# Side-chain changes in a minibinder against a Pedobacter deaminase

The site on this Pedobacter deaminase poses a mixed chemical problem: nonpolar side chains, best shielded from water, lie beside polar groups that need partners when buried. The starting binder, a helical protein of 85 residues, met it with its second and third helices. All structures and effects described here were computed, and no binding was measured.

Target sequence: MRKIRIFEHISLDGVIEHDGDYTYGAWTTAYRSPAGAAMLLEAYGAEFDLLLARTTYDIFSNFWPNAGDFPMANAINAATKFIVTHRPDSLQWGPVEGLSEDVINAIGKLKSTEGPDLIVVGSSTLTSLLLDQGLADEVILITYPVLLGHGKRLLADTIDARELVFVDSKATPTGLLINTYKHTGPLKK

Starting binder sequence: SEELVEQIDEVGKELLKAAGGKGDGEAIRVISELPFLIEAARVEMAERAEEARARGESEEEAEEELRELLRPLLEPLRRLLRKIR

Co-folded model of the target and the binder:
């Protein structure tokens, strides 16, 4: 079975998007580095496909097709993009497959096929769905040494608490922690 | 190649500023992850520069090789910037 692996950039106090003066780029960019990028690419794995929301796909499709000949671009362009959208016939950058009806069941079937693990980035809504439905297998948190105080959390407020098991942690030279967790299900009371 | 690196960095900064101005949380987060492209290209550049020196190539030959590697990155970044503004 293929694993679904969620990657998310997060503050130390659990914020993925600040709702005030510190937009995502204002608190994350200074901490990126070549060593950190190489470690994140390694965490994606040697082969992967993508499970994305429509907005993420649209942004990627305006960049990656012409980004040049290097490992990340080659991997993303070769990957099959599985896109949650109600307009699957409008997807032009491939390899691509739309998931437009019965999305939960379609993702479950996708997981039972042979193929690379599925990387999820970008969409907090898709992340919450995958955790709530027990479809997400791993959560990789790129944790930044900042405290933001308020903003959007990893898990939507309407979703019950989830339990994670620690797998691995790697520190970058700029102080990021790339923390890998296995998702086991609902947090027991 | 130093000039191209600076242009790529400046477009990257403009992308992050434009994404912040739109207020679209998913767009902001996705665009903020694209700096991996810039850093991955820099790793590749460093490796190719080392290989060029090991082959005995001149600094001018190494510089041209790096320029050809970097050049394709700039227009996709500029295109994305135009799209999100």
């Amino acid at each position: 079975m293929r694993k679904i692996r969620i990657f998310e950039h997060i503050s130390l106090d659990g914020v993925i998007e600040h709702d005030g003066d510190y937009t995502y780029g204002a608190w994350t960019t200074a901490y990126r580095s070549p060593a950190g990028a190489a470690m994140l690419l390694e965490a994606y794995g040697a082969e992967f496909d993508l499970l994305l929301a429509r907005t993420t796909y649209d942004i990627f499709s305006n960049f990656w097709p012409n980004a040049g000949d290097f490992p990340m671009a080659n991997a993303i362009n070769a990957a099959t993009k599985f896109i949650v959208t109600h307009r699957p016939d409008s997807l032009q950058w491939g390899p691509v497959e739309g998931l437009s009806e019965d999305v939960i069941n379609a993702i479950g079937k996708l997981k039972s096929t042979e193929g690379p693990d599925l990387i999820v980035v970008g969409s907090s809504t898709l992340t919450s769905l995958l955790l709530d439905q027990g479809l997400a297998d791993e959560v990789i948190l790129i944790t930044y040494p900042v405290l933001l105080g308020h903003g959007k959390r990893l898990l939507a407020d309407t979703i019950d608490a989830r339990e994670l098991v620690f797998v691995d942690s790697k520190a970058t030279p700029t102080g990021l922690l790339i923390n890998t967790y296995k998702h086991t299900g609902p947090l027991k009371k | 190649s130093e000039e191209l690196v600076e242009q790529i960095d400046e477009v990257g900064k403009e992308l992050l500023k434009a994404a912040g101005g739109k207020g679209d949380g998913e767009a902001i987060r996705v665009i903020s992850e694209l700096p991996f492209l810039i850093e991955a290209a820099r790793v590749e550049m460093a490796e190719r520069a080392e290989e060029a020196r090991a082959r005995g190539e001149s600094e001018e030959e190494a510089e041209e090789e790096l320029r050809e590697l970097l050049r394709p990155l700039l227009e996709p970044l500029r295109r994305l910037l135009r799209k999100i503004r």

Each mutant was made from, and compared with, the best design so far.

## 1. G25Y + E33P

In helix 2, binder Gly25 grazed target Glu17, and binder Glu33 hydrogen-bonded to target His9. Due to these mutations, the predicted interaction was undermined, and they were dropped. No reliable pose emerged. Proline cannot make that hydrogen bond and distorts helices, although the bulky tyrosine may also have interfered.

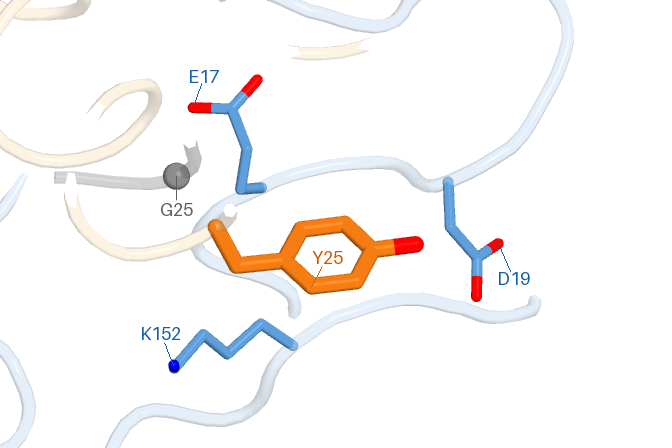
G25Y near target Glu17, Asp19 and Lys152, with the old side chain gray, the new one orange and target residues blue. Throughout, dashed lines are the polar contacts of just the one model drawn; the text follows the consensus of the predictions, so the two can differ.

## 2. F36V + L80I

Binder Phe36 (helix 2) packed against target His9, Arg32 and Ala37, and binder Leu80 (helix 3) against target Ile59 and Asn62. Under this pair, predicted binding was worse, and neither was kept. The pose became uncertain. Valine probably cannot fill the ring's space, and both replacements are β-branched, which suits helices less well.

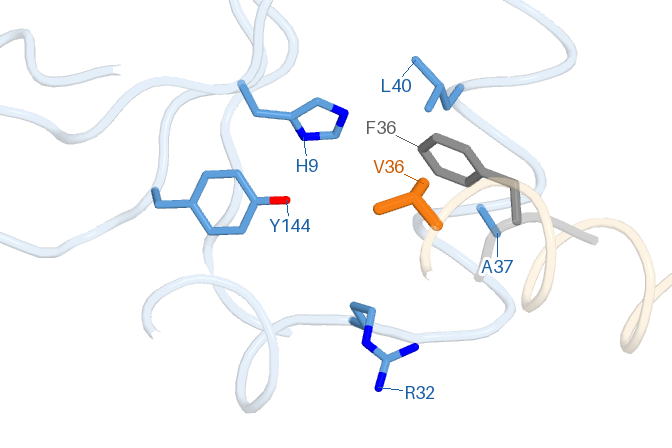
F36V with target His9, Arg32, Ala37, Leu40 and Tyr144.

## 3. L16W + K83I

Binder Leu16 (helix 1) had no stable target contact, while binder Lys83 (helix 3) lay against target Asn62. Once mutated, the binder was expected to grip about as tightly as before, so the starting design stayed. The tryptophan reached target Gly25 and Thr29, and the isoleucine still touched Asn62, apparently for no net gain.

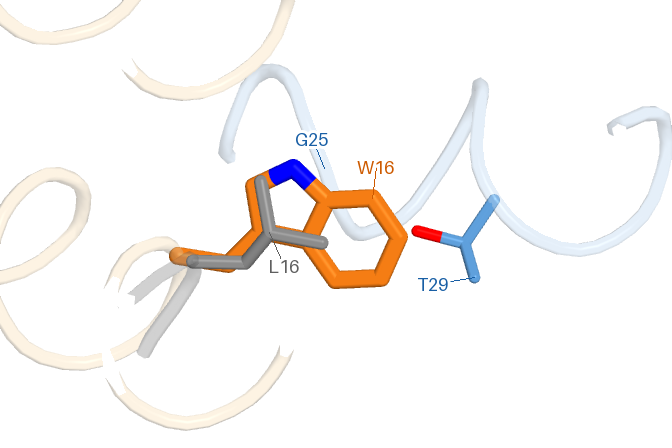
L16W with target Gly25 and Thr29.

## 4. E26A + A27G

In helix 2, binder Glu26 hydrogen-bonded to target Thr56 and packed against Thr55, Gly122 and Ser123; binder Ala27 brushed target Thr55 and Ile59. After these mutations, the binder was predicted to hold on more loosely, and both were discarded. Its placement was unresolved. Losing the carboxylate or loosening the helix with glycine could each be responsible.

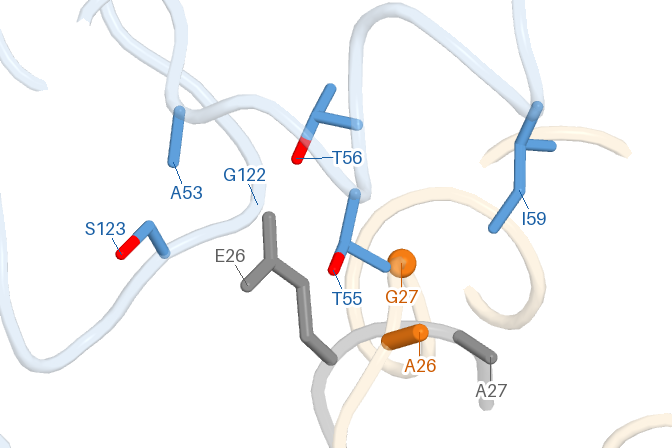
E26A + A27G laid onto the earlier design's pose, with target Thr55, Thr56, Ile59, Gly122 and Ser123.

## 5. G20A + R79N

Binder Gly20 (helix 1) made no lasting contact, and binder Arg79 (helix 3) only skimmed target Asn62. The modeled complex suggested tighter binding, and this mutant became the best design so far. Neither new residue touched the target consistently, but binder Arg29 and Lys83 gained hydrogen bonds to target Ser124 and Asn62, respectively. The benefit was probably indirect, perhaps from alanine steadying its helix.

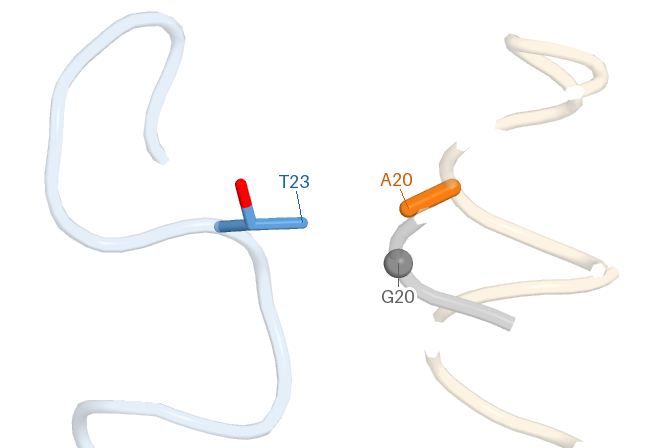
G20A near target Thr23.

## 6. L16I + L77K

Binder Leu16 now grazed target Tyr24 and Gly25, while binder Leu77 (helix 3) rested on target Phe63. The predicted interaction was severely undermined, and the pair was dropped. No dependable pose remained. A charge against the phenyl ring is a plausible cause, though the mutations were not separated.

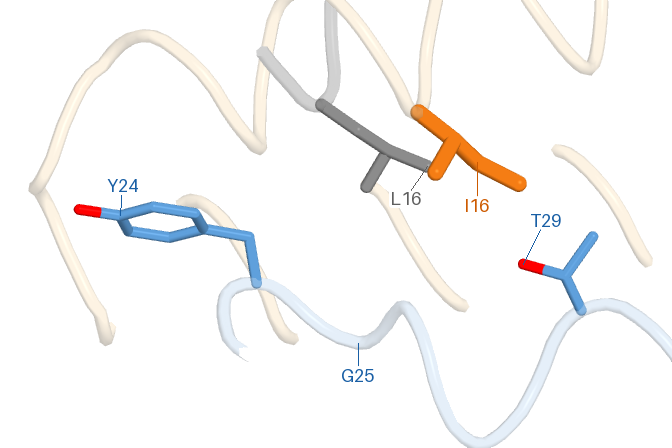
L16I with target Tyr24, Gly25 and Thr29.

## 7. V30E

Binder Val30 (helix 2) sat among target Thr56, Ile59, Phe60 and Gly122. Under V30E, predicted binding was worse, so valine stayed. The complex could not be modeled with confidence, probably because a carboxylate would shed water in this largely nonpolar pocket without finding a countercharge.

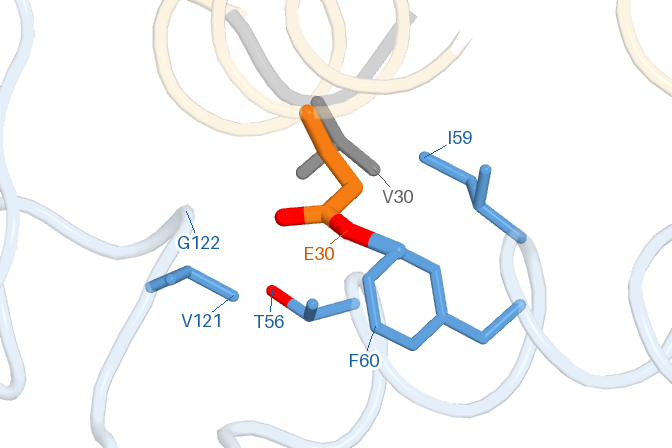
V30E with target Thr56, Ile59, Phe60, Val121 and Gly122.

## 8. A41V

Binder Ala41 (helix 2) packed against target Phe70. Once A41V was made, the expected grip loosened, and alanine was retained. The binder had no well-defined pose, suggesting too little room for a branched side chain.

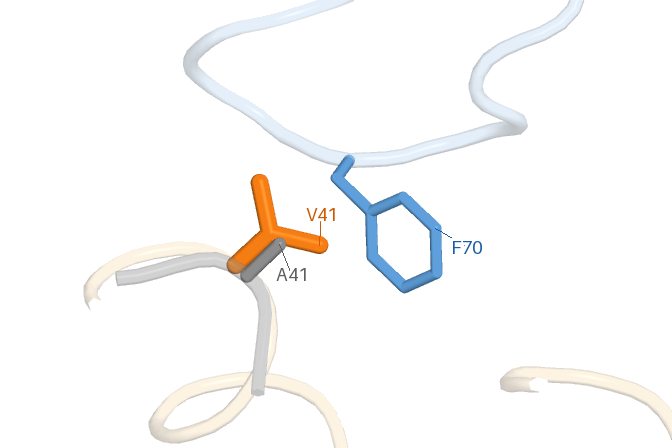
A41V with target Phe70.

## 9. E26D + L37V

Binder Glu26 still hydrogen-bonded to target Thr56, and binder Leu37 (helix 2) contacted target Trp64 and Met72. After both were shortened, the predicted hold was weaker, and the mutant was set aside. Its pose was unreliable. Each replacement preserved chemical character, so reach may matter at one or both positions.

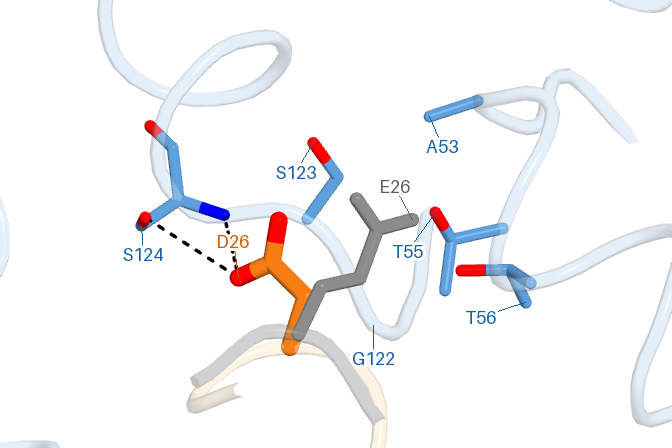
E26D with target Thr55, Thr56, Gly122, Ser123 and Ser124.

## 10. S32R + A40M

In helix 2, binder Ser32 brushed target Tyr24 and Gly25, and binder Ala40 touched target Ala37. The model suggested that the pair tightened binding, and both were carried forward. The arginine hydrogen-bonded to the backbone of target Ile16 and packed against Thr28. The methionine spread across target Ala37, Leu40, Leu41 and Tyr44. Either longer side chain may have helped by filling unused space.

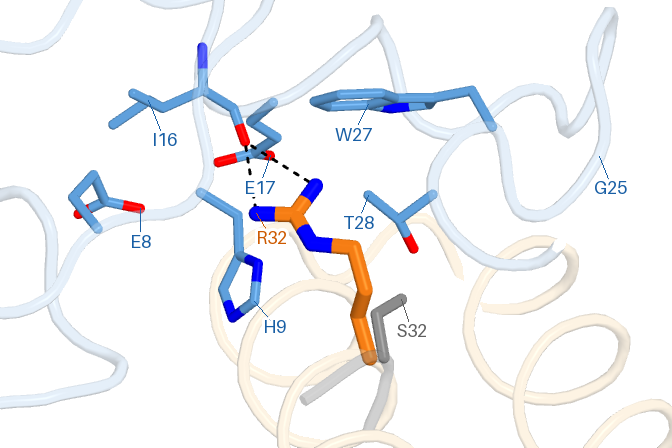
S32R with target Glu8, His9, Ile16, Glu17 and Thr28.

## 11. L16F + L77V

Binder Leu16 by now packed against target Tyr22 and Ala26, and binder Leu77 remained on target Phe63. Due to these mutations, the computed interaction was greatly weakened, and neither was kept. No credible pose was found. Position 16 had earlier accepted tryptophan, whereas both mutants lacking Leu77 fared badly, making its loss the likelier cause.

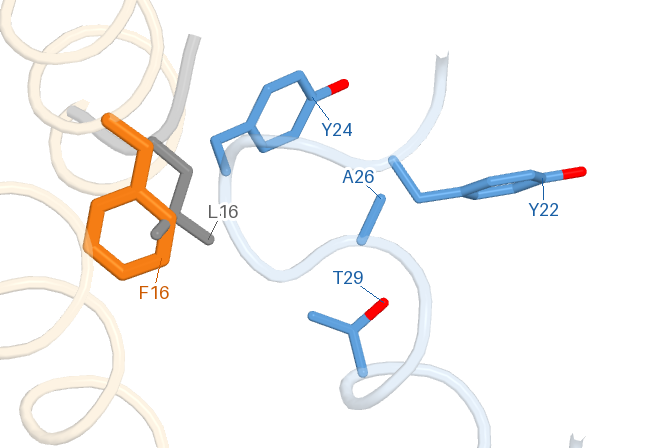
L16F with target Tyr22, Tyr24, Ala26 and Thr29.

## 12. K13E + L69F

Binder Lys13 (helix 1) and Leu69 (helix 3) lay at the fringes of target Tyr22 and Asp69, respectively. Under this pair, predicted binding was better, giving a new best design so far. The glutamate only grazed target Tyr24 and Thr29, while the phenylalanine packed against target Phe70. That aromatic contact may explain the gain, though it was not isolated here.

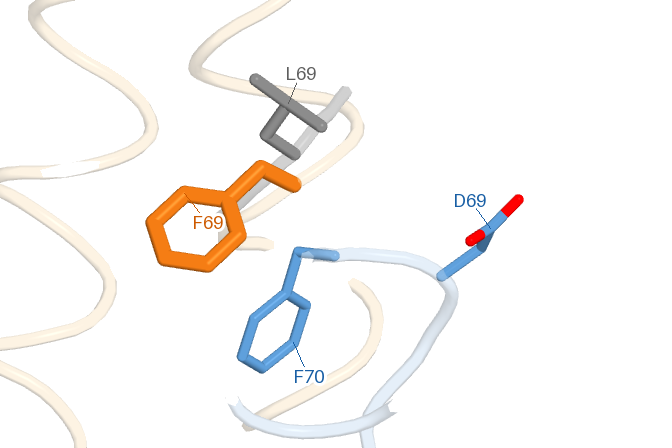
L69F with target Asp69 and Phe70.

## 13. M40S + R48F

Binder Met40 contacted target Ala37, Leu40, Leu41, Tyr44 and Met72, while binder Arg48 (helix 2) skimmed target Pro71. Once mutated, the binder was expected to grip far more loosely, and both changes were discarded. The serine retained only Ala37 and Leu41, and the phenylalanine found no steady partner. Vacating the hydrophobic patch probably contributed.

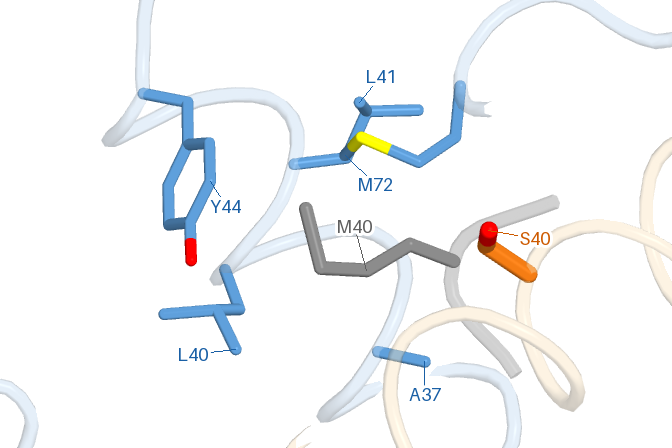
M40S with target Ala37, Leu40, Leu41, Tyr44 and Met72.

## 14. E39V + K83I

Binder Glu39 (helix 2) lay against target Arg32 and Ala37, and binder Lys83 hydrogen-bonded to target Asn62. After these mutations, the predicted hold was much weaker, and they were dropped. The valine touched target Ser33, Pro34 and Ala37, the isoleucine packed without hydrogen bonding, and binder Asp9 lost its salt bridge to target Arg32. Either polar loss could matter; K83I had appeared harmless in mutant 3, but before Lys83 formed its bond.

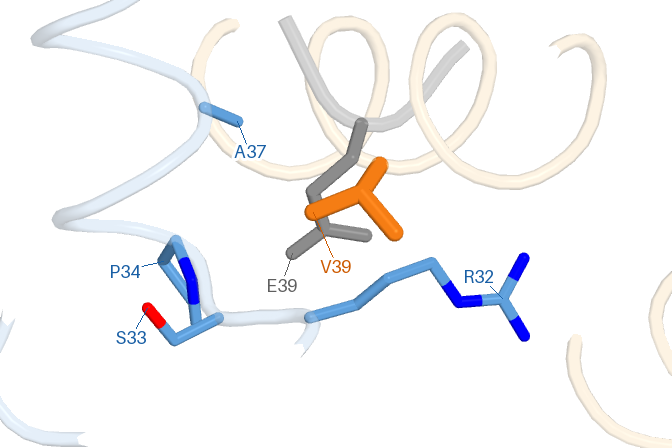
E39V with target Arg32, Ser33, Pro34 and Ala37.

## 15. F69Y

Binder Phe69 packed against target Phe70. The modeled complex suggested that F69Y loosened binding, so phenylalanine stayed. The tyrosine left Phe70 and merely brushed target Asp69, perhaps because its hydroxyl favored a wetter position.

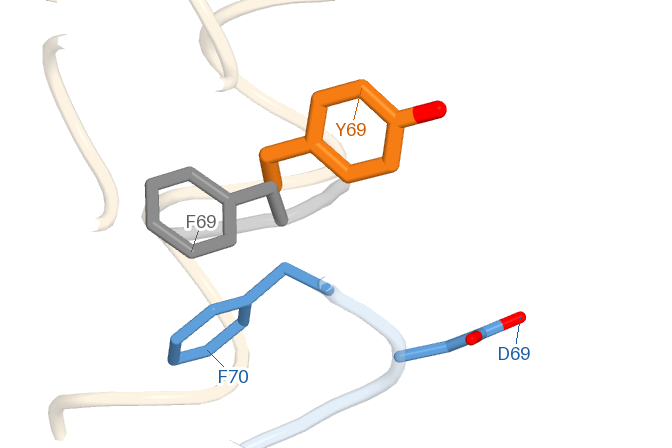
F69Y with target Asp69 and Phe70.

## 16. E44D + F69K

Binder Glu44 (helix 2) contacted target Leu41 and Pro71 and hydrogen-bonded to the Met72 backbone; binder Phe69 rested on target Phe70. The predicted interaction was strongly undermined, and neither mutation was kept. The aspartate retained only Pro71, apparently too short for the hydrogen bond, and the lysine made no stable contact. Both losses may have contributed.

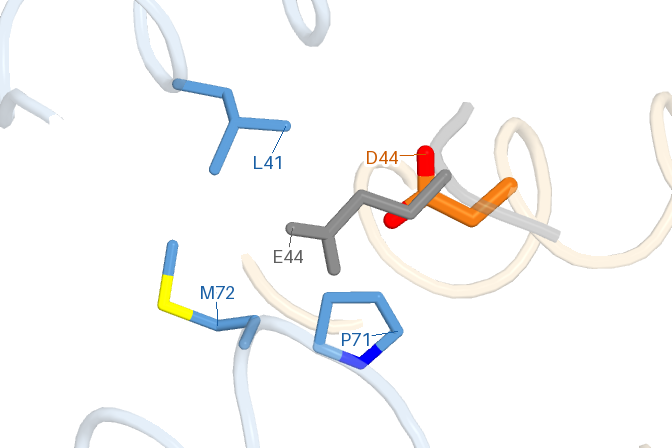
E44D with target Leu41, Pro71 and Met72.

## 17. P72S

Binder Pro72 (helix 3) lightly touched target Asn66 and Ala67. Under P72S, predicted binding was better, and the mutation was carried forward. The serine hydrogen-bonded to the backbone of target Ala67, probably helping to secure this loop in a way proline could not.

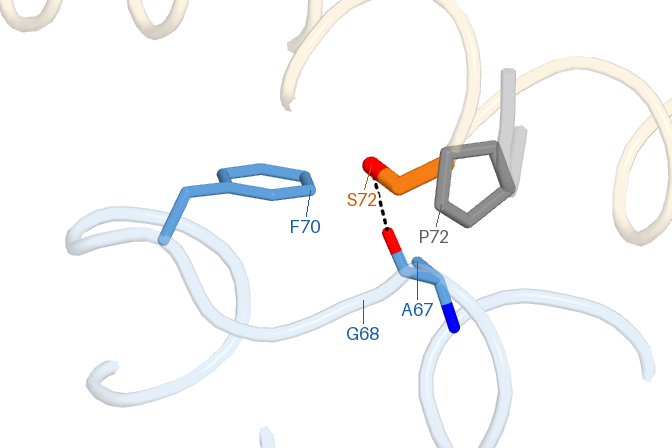
P72S with target Ala67, Gly68 and Phe70.

## 18. P76S

Binder Pro76 (helix 3) packed against target Phe63, Asn66 and Ala67. Once P76S was made, the expected grip loosened, and proline was retained. The serine touched Phe63 and hydrogen-bonded to its backbone but lost the other partners, and binder Glu33 lost its bond to target His9. The ring's packing apparently outweighed the new hydrogen bond.

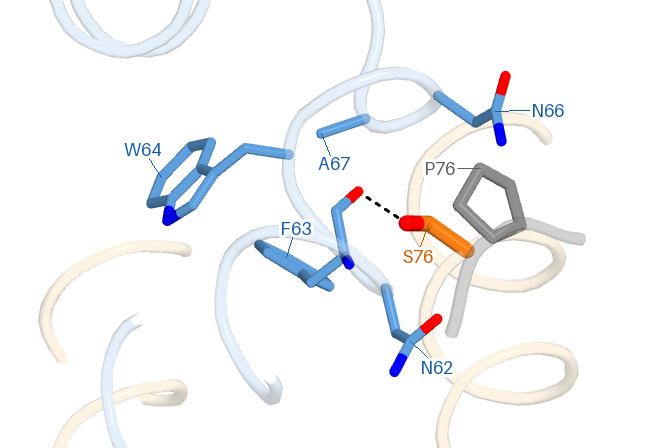
P76S with target Asn62, Phe63, Trp64, Asn66 and Ala67.

## What the predictions favor

The best design overall was mutant 17, carrying K13E + G20A + S32R + A40M + L69F + P72S + R79N. Its interface was modeled confidently, and its predicted binding was far better than the starting design's.

Final binder sequence: SEELVEQIDEVGEELLKAAAGKGDGEAIRVIRELPFLIEMARVEMAERAEEARARGESEEEAEEELREFLRSLLEPLRNLLRKIR

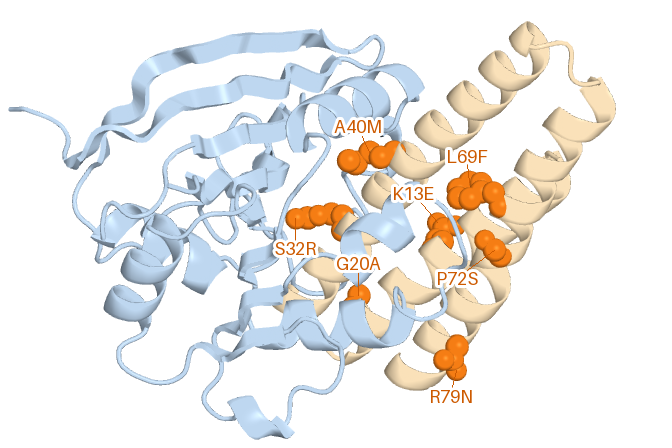
The final complex, with the target pale blue, the binder pale orange and side chains that differ from the start as orange spheres.

The predictions favored a nonpolar center: binder Val30, Leu34, Leu37, Pro76, Leu77 and Leu80 over target Ile59, Phe60, Phe63 and Trp64. They also favored a large ring at binder position 36, a long hydrophobic side chain at 40, and small Ala41 together with Phe69 against target Phe70.

Around this center, they favored polar side chains that reached their partners: binder Glu26 to target Ser123, Glu33 to His9 and Lys83 to Asn62, with binder Arg29, Arg32, Glu44 and Ser72 bonding to target backbone. Glu39 was best left beside target Arg32. Many of these preferences rested on paired mutations and remain tentative.

The predictions argued against charge in the nonpolar center, shortened contact residues, branching at binder position 41, a polar group at 69, and proline or glycine within helix 2. An added hydrogen bond was not sufficient: binder Glu26 regained its bonds to target Thr56 in several mutants that were predicted to bind worse.